A phenylalanine on an exposed strand was the landmark of this site on 4a-hydroxytetrahydrobiopterin dehydratase from Chromatiaceae. Beside that strand lay a loop and a helical surface mixing hydrophobic and charged side chains. The binder was a nanobody, and every structure and binding outcome described here was computed, with none measured in an experiment.

Target sequence: MNQGWNERQRPVRLERRLEFAEYEATRDFLDRAASLSERLAIYPDMSFGRTYVNITLHAEDDATEVGEALRQFAREIDALLKTEKTLDE

Starting nanobody: DVQLVESGGGLVQPGGSLRLSCAASGFTFSSYAMGWFRQAPGKEREFIGAITRGGGMAFYAVSEWGRFTISRDNSKNTLYLQMNSLRPEDTAVYYCAASSELLAIEAEGYDYWGQGTLVTVSS

Predicted starting complex, target first:
Amino acid sequence: MNQGWNERQRPVRLERRLEFAEYEATRDFLDRAASLSERLAIYPDMSFGRTYVNITLHAEDDATEVGEALRQFAREIDALLKTEKTLDE
Amino acid sequence: DVQLVESGGGLVQPGGSLRLSCAASGFTFSSYAMGWFRQAPGKEREFIGAITRGGGMAFYAVSEWGRFTISRDNSKNTLYLQMNSLRPEDTAVYYCAASSELLAIEAEGYDYWGQGTLVTVSS
Repeated sequence: MNQGWNERQRPVRLERRLEFAEYEATRDFLDRAASLSERLAIYPDMSFGRTYVNITLHAEDDATEVGEALRQFAREIDALLKTEKTLDE
Repeated sequence: DVQLVESGGGLVQPGGSLRLSCAASGFTFSSYAMGWFRQAPGKEREFIGAITRGGGMAFYAVSEWGRFTISRDNSKNTLYLQMNSLRPEDTAVYYCAASSELLAIEAEGYDYWGQGTLVTVSS
């Protein structure tokens, strides 16, 4: 099951873990996330296994809170998940 | 005349750290995504991770351990792999590779390859 985004401190960041039914879905998501990152110039750190992806969105070094640009990027990532769920249904 | 040259390999104790470098020449480094692979004796080549051409986004195949970090310095045409908390299972030849694609997480997506640098983790 996918979890929502978790807001963290030290450093200020958003974190999310995503789970997928199979590797092909994981890979398709990674490809789409890379394209989204380039288009919006927001650059997450991502780690992945065969059926999961961990995402970290870092705020700027001197930020005291997560800004709206990162929150919007998180929503765009979530929108990619809607297109990834066709096989589960 | 494209060259990718890995360095920084060697013998290290379990729990130790190494930083690998990959020096690139003969192509426009900043236009390529870069990746790290490794191959242990008797095993297939394994994807470690990749970083986009601008260096802003990194992907890691084995990240739940949090031990490896990929970075690049486009002004020095150099790719890096920082490896921490090394284990005997990390013993392998480590390769850097370059891809003209936005992201490549399989060897088939890479156009140029280095010759590799050996990392041995042993007490």

Residues are numbered sequentially along each chain, not by an antibody scheme. At the start, the target's landmark, Phe48, touched the binder's Phe47, Phe59 and Ile105. The binder's Ala58 and Tyr60 made backbone hydrogen bonds to the target strand, while its Leu102 and Leu103 rested on the helical surface. Each variant was built from the best design so far, the incumbent, and compared with it.

## Variant 1: Ala58Lys

The binder's Ala58, in CDR2, shared a backbone hydrogen bond with target Met46. Changing it to lysine was predicted to improve binding, and this variant became the incumbent.

Lys58 kept the backbone bond and packed against target Asp45, where a positive side chain plausibly suited the nearby acid. Elsewhere, binder Arg53 gained a salt bridge to target Glu38, and binder Phe59 lost contact with target Phe48.

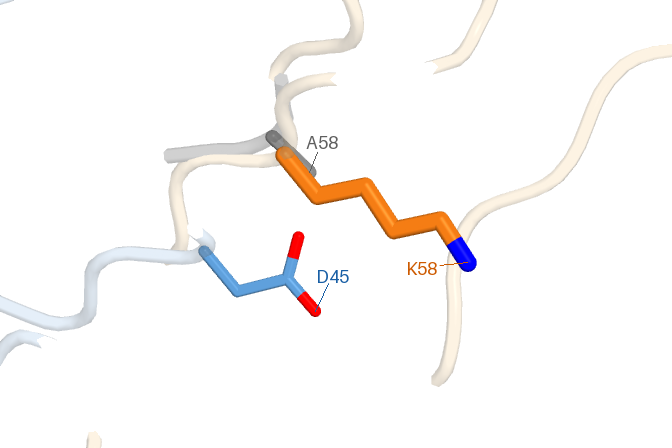
Ala58Lys beside target Asp45, with the old side chain in gray, the new one in orange and the target residue in blue. Only one of the repeated predictions is pictured each time, with dashes for its possible hydrogen bonds; some don't hold up in repeat predictions, and the text doesn't count them.

## Variant 2: Leu103Asn

Asparagine replaced the binder's Leu103, a CDR3 residue lying against target Leu30 and Ala34. Predicted affinity fell, so the leucine stayed.

Asn103 only grazed target Leu30, Asp31 and Ala34, suggesting that a polar amide covered this hydrophobic patch poorly. Binder Arg53 also lost its salt bridge, although binder Glu106 gained packing against target Tyr23.

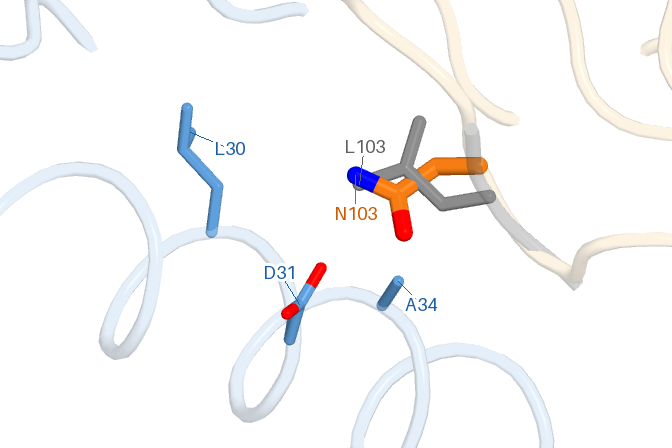
Leu103Asn with target Leu30, Asp31 and Ala34.

## Variant 3: Met57His, Phe59Ile and Ile105Val

The binder's Met57 spread across target Ala33, Ala34, Ser37, Tyr43, Pro44 and Met46. Its Phe59 touched target Leu30 and Met46, and its Ile105 touched target Arg27 and Phe48. With all three mutated, the nanobody was far less likely to bind, by the model, and the incumbent stood.

No reliable bound arrangement emerged. Lost hydrophobic coverage was a possible cause, but no single mutation could be blamed.

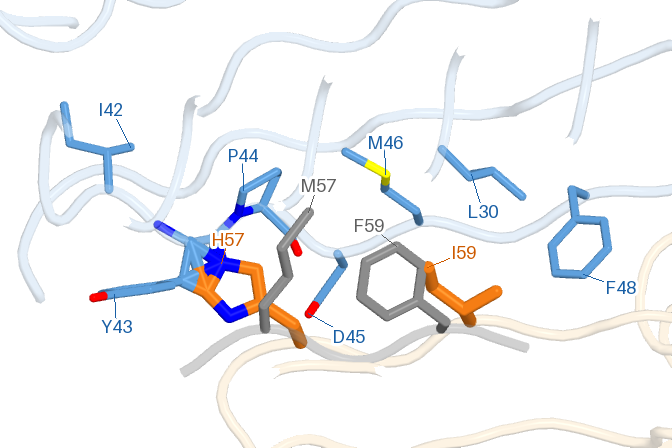
Met57His and Phe59Ile among target residues including Leu30, Tyr43, Met46 and Phe48.

## Variant 4: Glu106Gly

In the incumbent, CDR3 residue Glu106 formed a hydrogen bond with target Tyr23 and a salt bridge with target Arg27. Substituting glycine was computed to be strongly unfavorable.

The nanobody could no longer be placed with confidence. Glycine removed the carboxylate behind both interactions and may also have loosened the loop.

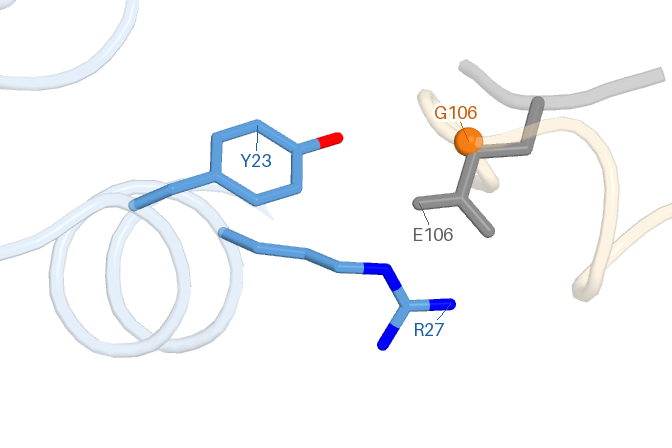
Glu106Gly with target Tyr23 and Arg27.

## Variant 5: Glu106Asp

Aspartate shortened the same binder side chain by one carbon, keeping the negative charge that had faced target Tyr23 and Arg27. Predicted binding was reduced.

The bound geometry was uncertain, but charge alone was apparently insufficient. Glutamate's extra length may have been needed to reach both partners.

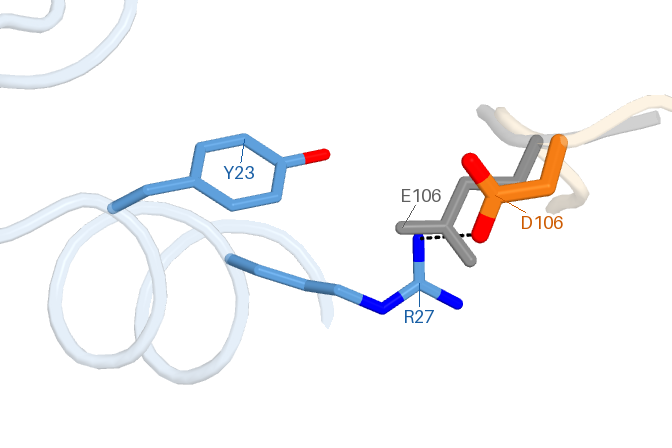
Glu106Asp beside target Tyr23 and Arg27.

## Variant 6: Met57Leu, Lys58Ala and Leu102Trp

These binder mutations altered Met57, which lay between the target's helix and strand, Lys58, which touched target Asp45, and Leu102, which met target Ala34, Ser35 and Glu38. Together they were predicted to impair binding severely, and none was kept.

There was no trustworthy complex to inspect. The set undid the earlier gain from lysine, and tryptophan might have crowded the helix, but the effects could not be separated.

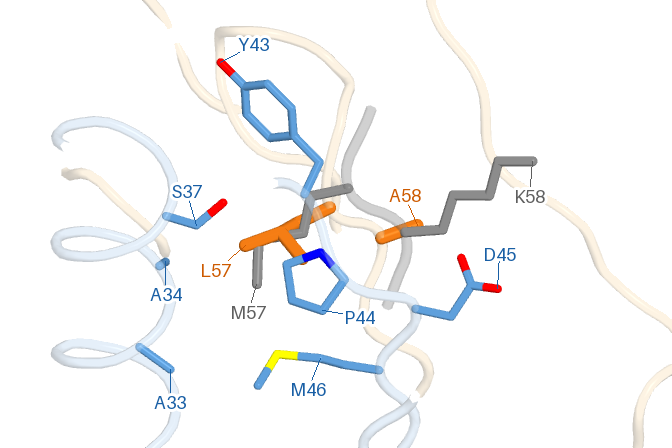
Met57Leu and Lys58Ala near target residues including Ala34, Ser37, Tyr43 and Asp45.

## Variant 7: Thr52Asn

Thr52, in the binder's CDR2, made only glancing contact with target Glu38. With asparagine there, predicted affinity fell, and threonine was retained.

The variant had no well-defined placement, and so faint a contact did not explain the loss. Threonine may have helped to shape the loop.

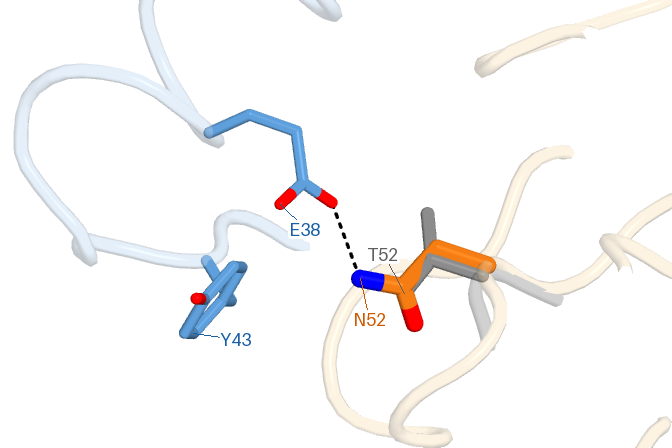
Thr52Asn with target Glu38 and Tyr43.

## Variant 8: Arg53Leu, Lys58Ala and Glu106Leu

Three charged binder residues became nonpolar. Arg53 had paired with target Glu38, Lys58 had lain against target Asp45, and Glu106 had engaged target Tyr23 and Arg27. Predicted binding was greatly reduced, leaving the incumbent in place.

The model gave no dependable complex. A loss of charge complementarity was the likely cause, though each mutation's share was unknown.

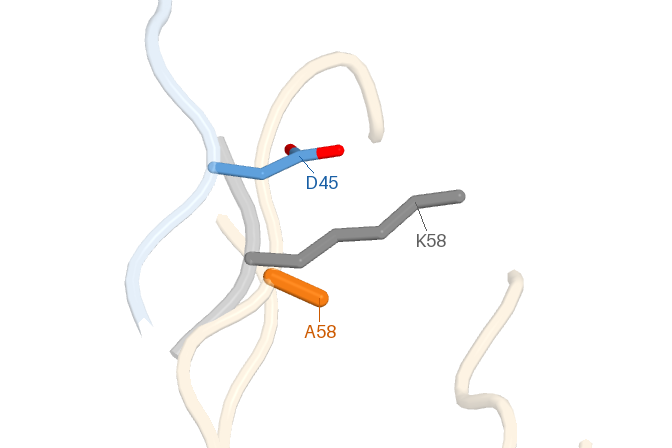
Lys58Ala beside target Asp45, with the variant superimposed on the earlier design's pose.

## Variant 9: Glu106Ala

Alanine trimmed the binder's Glu106, the partner of target Tyr23 and Arg27, to a methyl group. By the model, this variant was less likely to bind.

Its position on the target was unresolved. Alanine lacks glycine's unusual flexibility, so the result pointed to a role for the glutamate side chain itself.

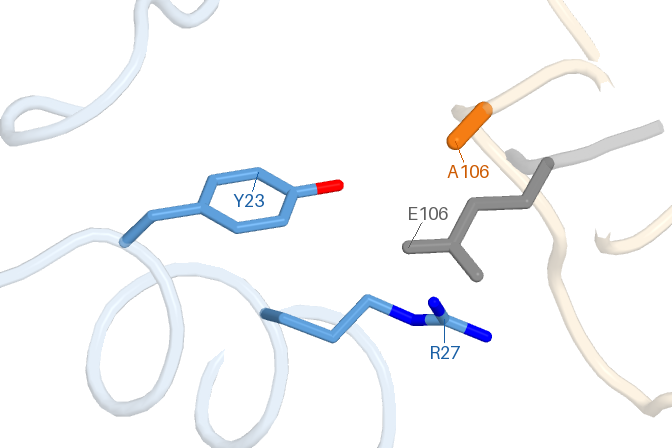
Glu106Ala near target Tyr23 and Arg27.

## Variant 10: Glu106Tyr

Tyrosine offered target Tyr23 and Arg27 a ring and a hydroxyl in place of the binder's carboxylate. Predicted affinity fell steeply, and Glu106 remained.

No new contacts could be assigned reliably. Since smaller and larger replacements had both lost ground, the position seemed to need glutamate's combination of charge and reach.

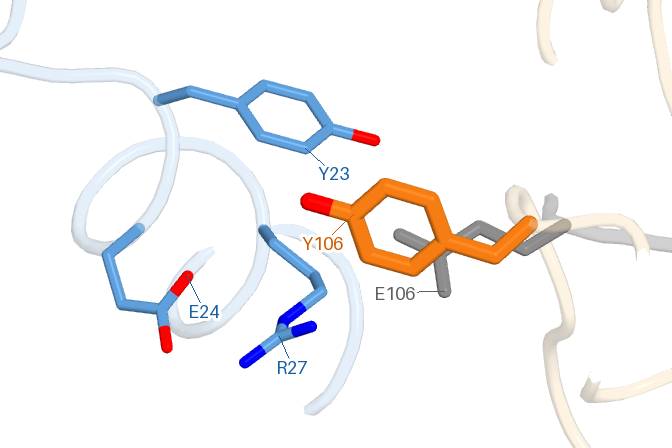
Glu106Tyr with target Tyr23, Glu24 and Arg27.

## Variant 11: Arg53Phe, Gly56Ser and Phe59Gln

Within the binder's CDR2, Arg53 bridged to target Glu38, Gly56 brushed target Tyr43, Pro44 and Asp45, and Phe59 covered target Leu30 and Met46. Mutating all three was computed to be highly unfavorable, and the set was dropped.

The mode of binding was left unclear. A missing salt bridge, reduced backbone freedom and a polar group on a hydrophobic patch could each have contributed.

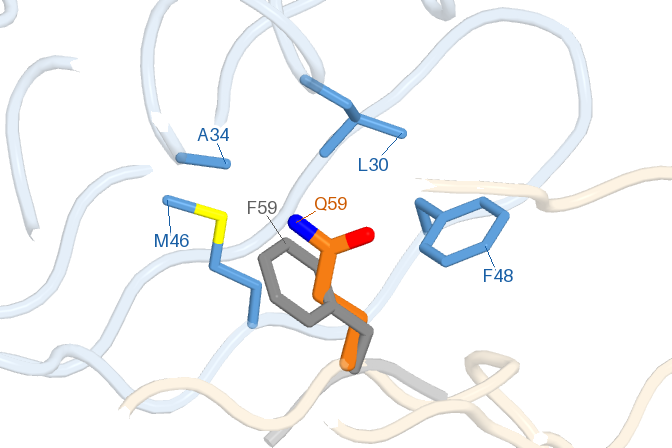
Phe59Gln among target Leu30, Ala34, Met46 and Phe48.

## Variant 12: Glu101Gly

The binder's Glu101, in CDR3, had no persistent contact with the target. Its mutation to glycine was predicted to impair binding greatly, so glutamate stayed.

No convincing complex formed in the model, and direct contacts could not account for that. Glycine perhaps destabilized the loop that presented the binder's Leu102, Leu103, Ile105 and Glu106.

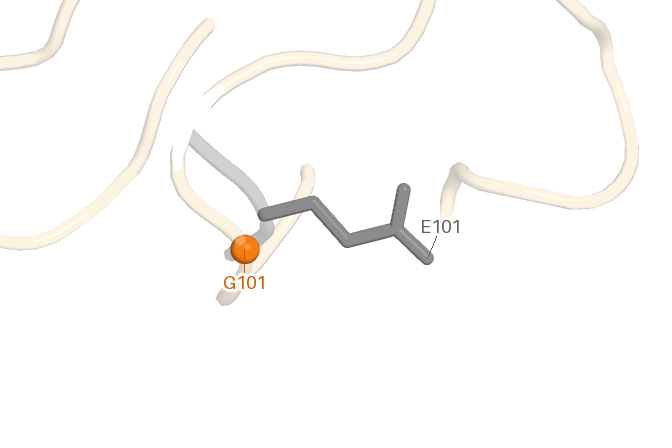
Glu101Gly, with no target residue near enough to be drawn.

## Variant 13: Met57Ile

Branched isoleucine replaced the binder's flexible Met57, whose contacts ran from target Ala33, Ala34 and Ser37 to Tyr43, Pro44 and Met46. Predicted binding was reduced, and the incumbent held.

Ile57 reached only target Ala34 and Ser37. Binder Lys58 lost its packing on target Asp45, while binder Ile105 picked up target Tyr23. Isoleucine seemingly gave up methionine's reach without supplying a polar interaction in return.

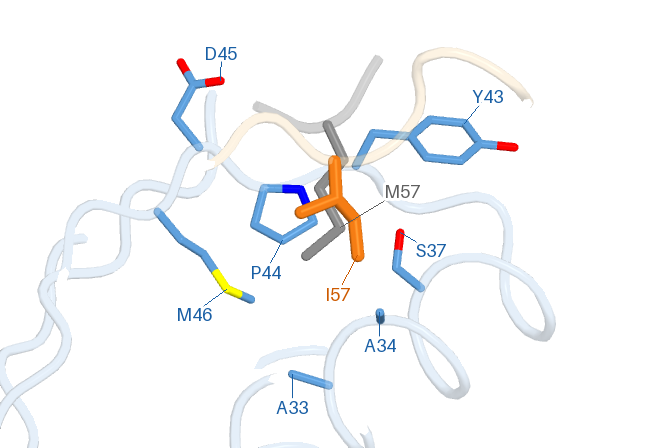
Met57Ile with target residues including Ala34, Ser37, Pro44 and Met46.

## Variant 14: Met57Ser

The same broadly packed binder methionine was changed to a small, polar serine. Predicted affinity rose, making this the new incumbent.

Ser57 formed a hydrogen bond with target Ser37, which may have outweighed the lost packing and was something isoleucine could not offer. The surroundings shifted too: binder Ile105 and Glu106 gained packing on target Tyr23, while binder Arg53 lost its bridge to target Glu38 and binder Lys58 its packing on target Asp45.

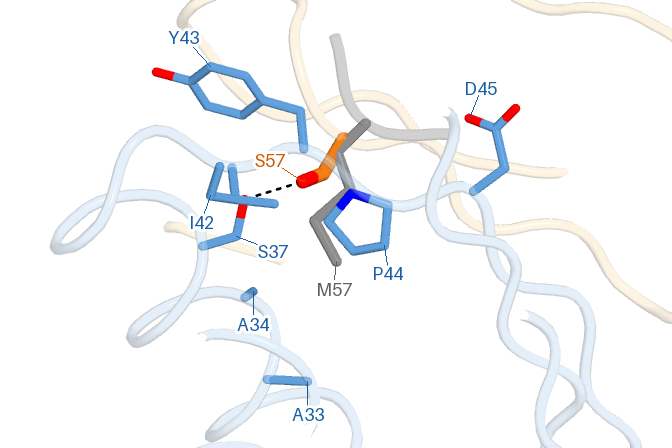
Met57Ser with target residues including Ala34, Ser37, Tyr43 and Pro44.

## Variant 15: Gly55Pro

Gly55, in the binder's CDR2, made no lasting contact with the target. Proline at this position was computed to be favorable and was carried forward.

Its ring settled against target Tyr43. Binder Ser57 now touched target Pro44 and binder Arg53 regained its bridge to target Glu38, though binder Glu106 lost its packing on target Tyr23. Besides adding a contact, proline may have stiffened the loop in a suitable shape.

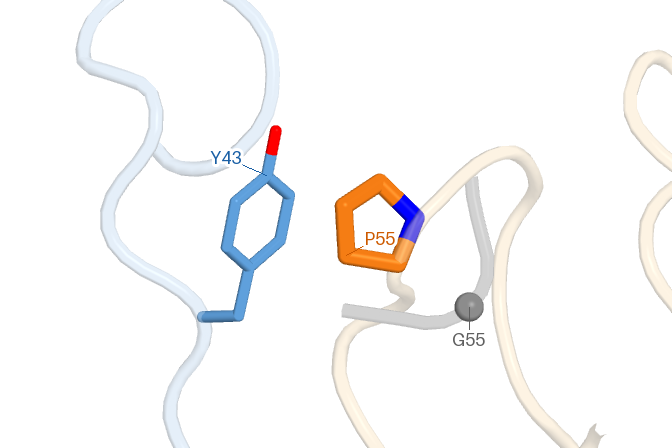
Gly55Pro beside target Tyr43.

## Variant 16: Ser31Asp, Lys58Arg and Tyr110Phe

By now the binder's Lys58 lay against target Asp45 again and made backbone hydrogen bonds with target Pro44 and Met46. Neither Ser31 in CDR1 nor Tyr110 in CDR3 touched the target consistently. The triple variant was more likely to bind, by the model, and took over as incumbent.

Arg58 preserved lysine's contacts and added a salt bridge to target Asp45. Binder Trp65 also replaced binder Val62 against target Ser47. The salt bridge was an appealing explanation, but the other two mutations might have contributed.

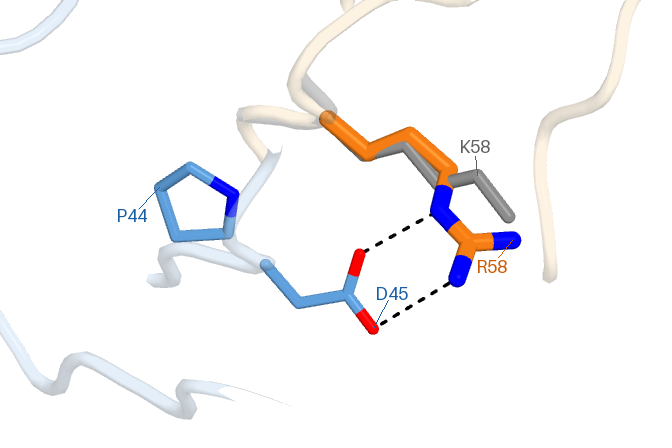
Lys58Arg with target Pro44 and Asp45.

## Variant 17: Arg58Leu

Leucine took the place of the binder's Arg58, the salt-bridge partner of target Asp45. The mutation was predicted to impair binding and was not kept.

Leu58 retained the backbone bonds and the packing on target Asp45, but lost the salt bridge. New contacts from binder Val62 to target Ser47 and from binder Leu102 to target Glu38 did not compensate, suggesting that positive charge mattered here.

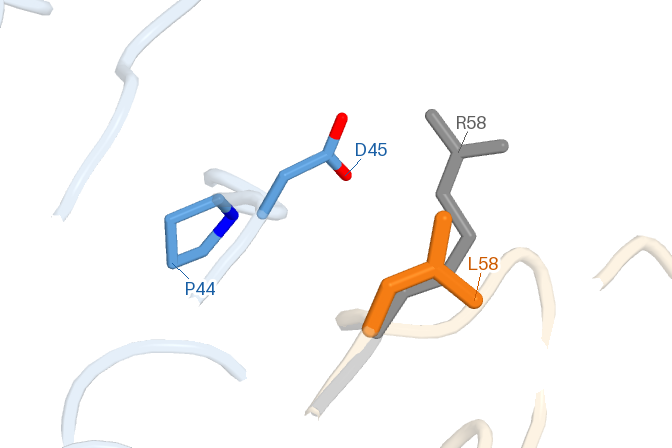
Arg58Leu with target Pro44 and Asp45.

## Variant 18: Pro55Ile, Arg58Tyr and Ala104Asp

On the binder, Pro55 rested on target Tyr43, Arg58 paired with target Asp45, and Ala104 in CDR3 just skimmed target Arg27. When all three were mutated, predicted affinity fell sharply, and the incumbent was retained.

The complex was too uncertain to interpret. Losing proline's rigidity and arginine's charge may have hurt, while the aspartate's own effect could not be isolated.

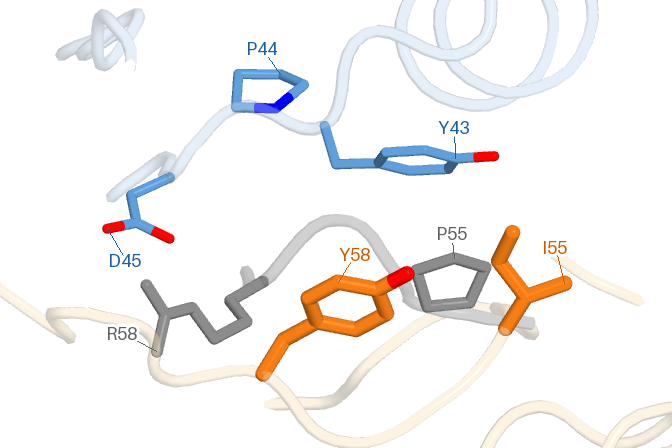
Arg58Tyr and Pro55Ile near target Tyr43, Pro44 and Asp45, with the variant overlaid on the earlier design's pose.

## What this target wants from a binder

The best design was variant 16, which differed from the start by Ser31Asp, Gly55Pro, Met57Ser, Ala58Arg and Tyr110Phe. Its predicted binding was greatly improved over the starting nanobody's, and its interface was modelled with confidence.

Final nanobody: DVQLVESGGGLVQPGGSLRLSCAASGFTFSDYAMGWFRQAPGKEREFIGAITRGPGSRFYAVSEWGRFTISRDNSKNTLYLQMNSLRPEDTAVYYCAASSELLAIEAEGFDYWGQGTLVTVSS

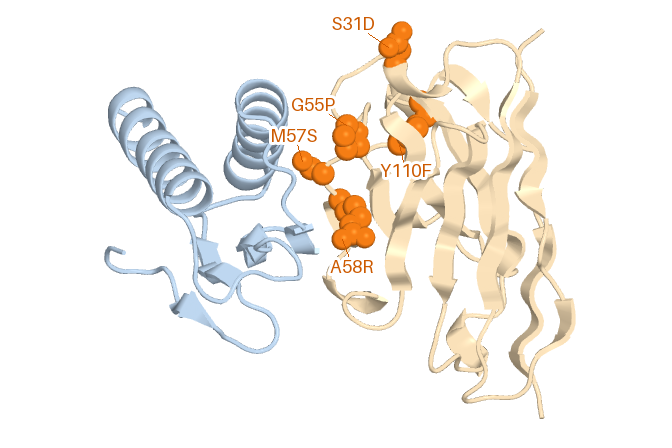
The whole final complex, with the target in pale blue, the binder in pale orange and the side chains that differ from the start as orange spheres.

The predictions favored a binder whose backbone, at positions 58, 60 and 62, hydrogen-bonded along target Pro44, Met46 and Phe48. Beside that seam, the binder's hydrophobic Phe47, Phe59, Leu102, Leu103 and Ile105 covered the surface around target Leu30, Ala34 and Phe48, although only Leu103 was tested alone.

Around this core, they favored matched charges: glutamate at binder position 106 for target Arg27 and Tyr23, and a long, positive side chain at 58 for target Asp45. Binder Arg53 paired with target Glu38, though one variant improved while losing that bridge. In CDR2, the preferred residues were serine at 57, facing target Ser37, and proline at 55, against target Tyr43.

The predictions argued against every tested replacement of binder Glu106, even aspartate, and against asparagine at 52 or 103, isoleucine at 57 and a nonpolar residue at 58. They also disfavored glycine at 101, a reminder that a loop residue can matter without holding on to the target itself.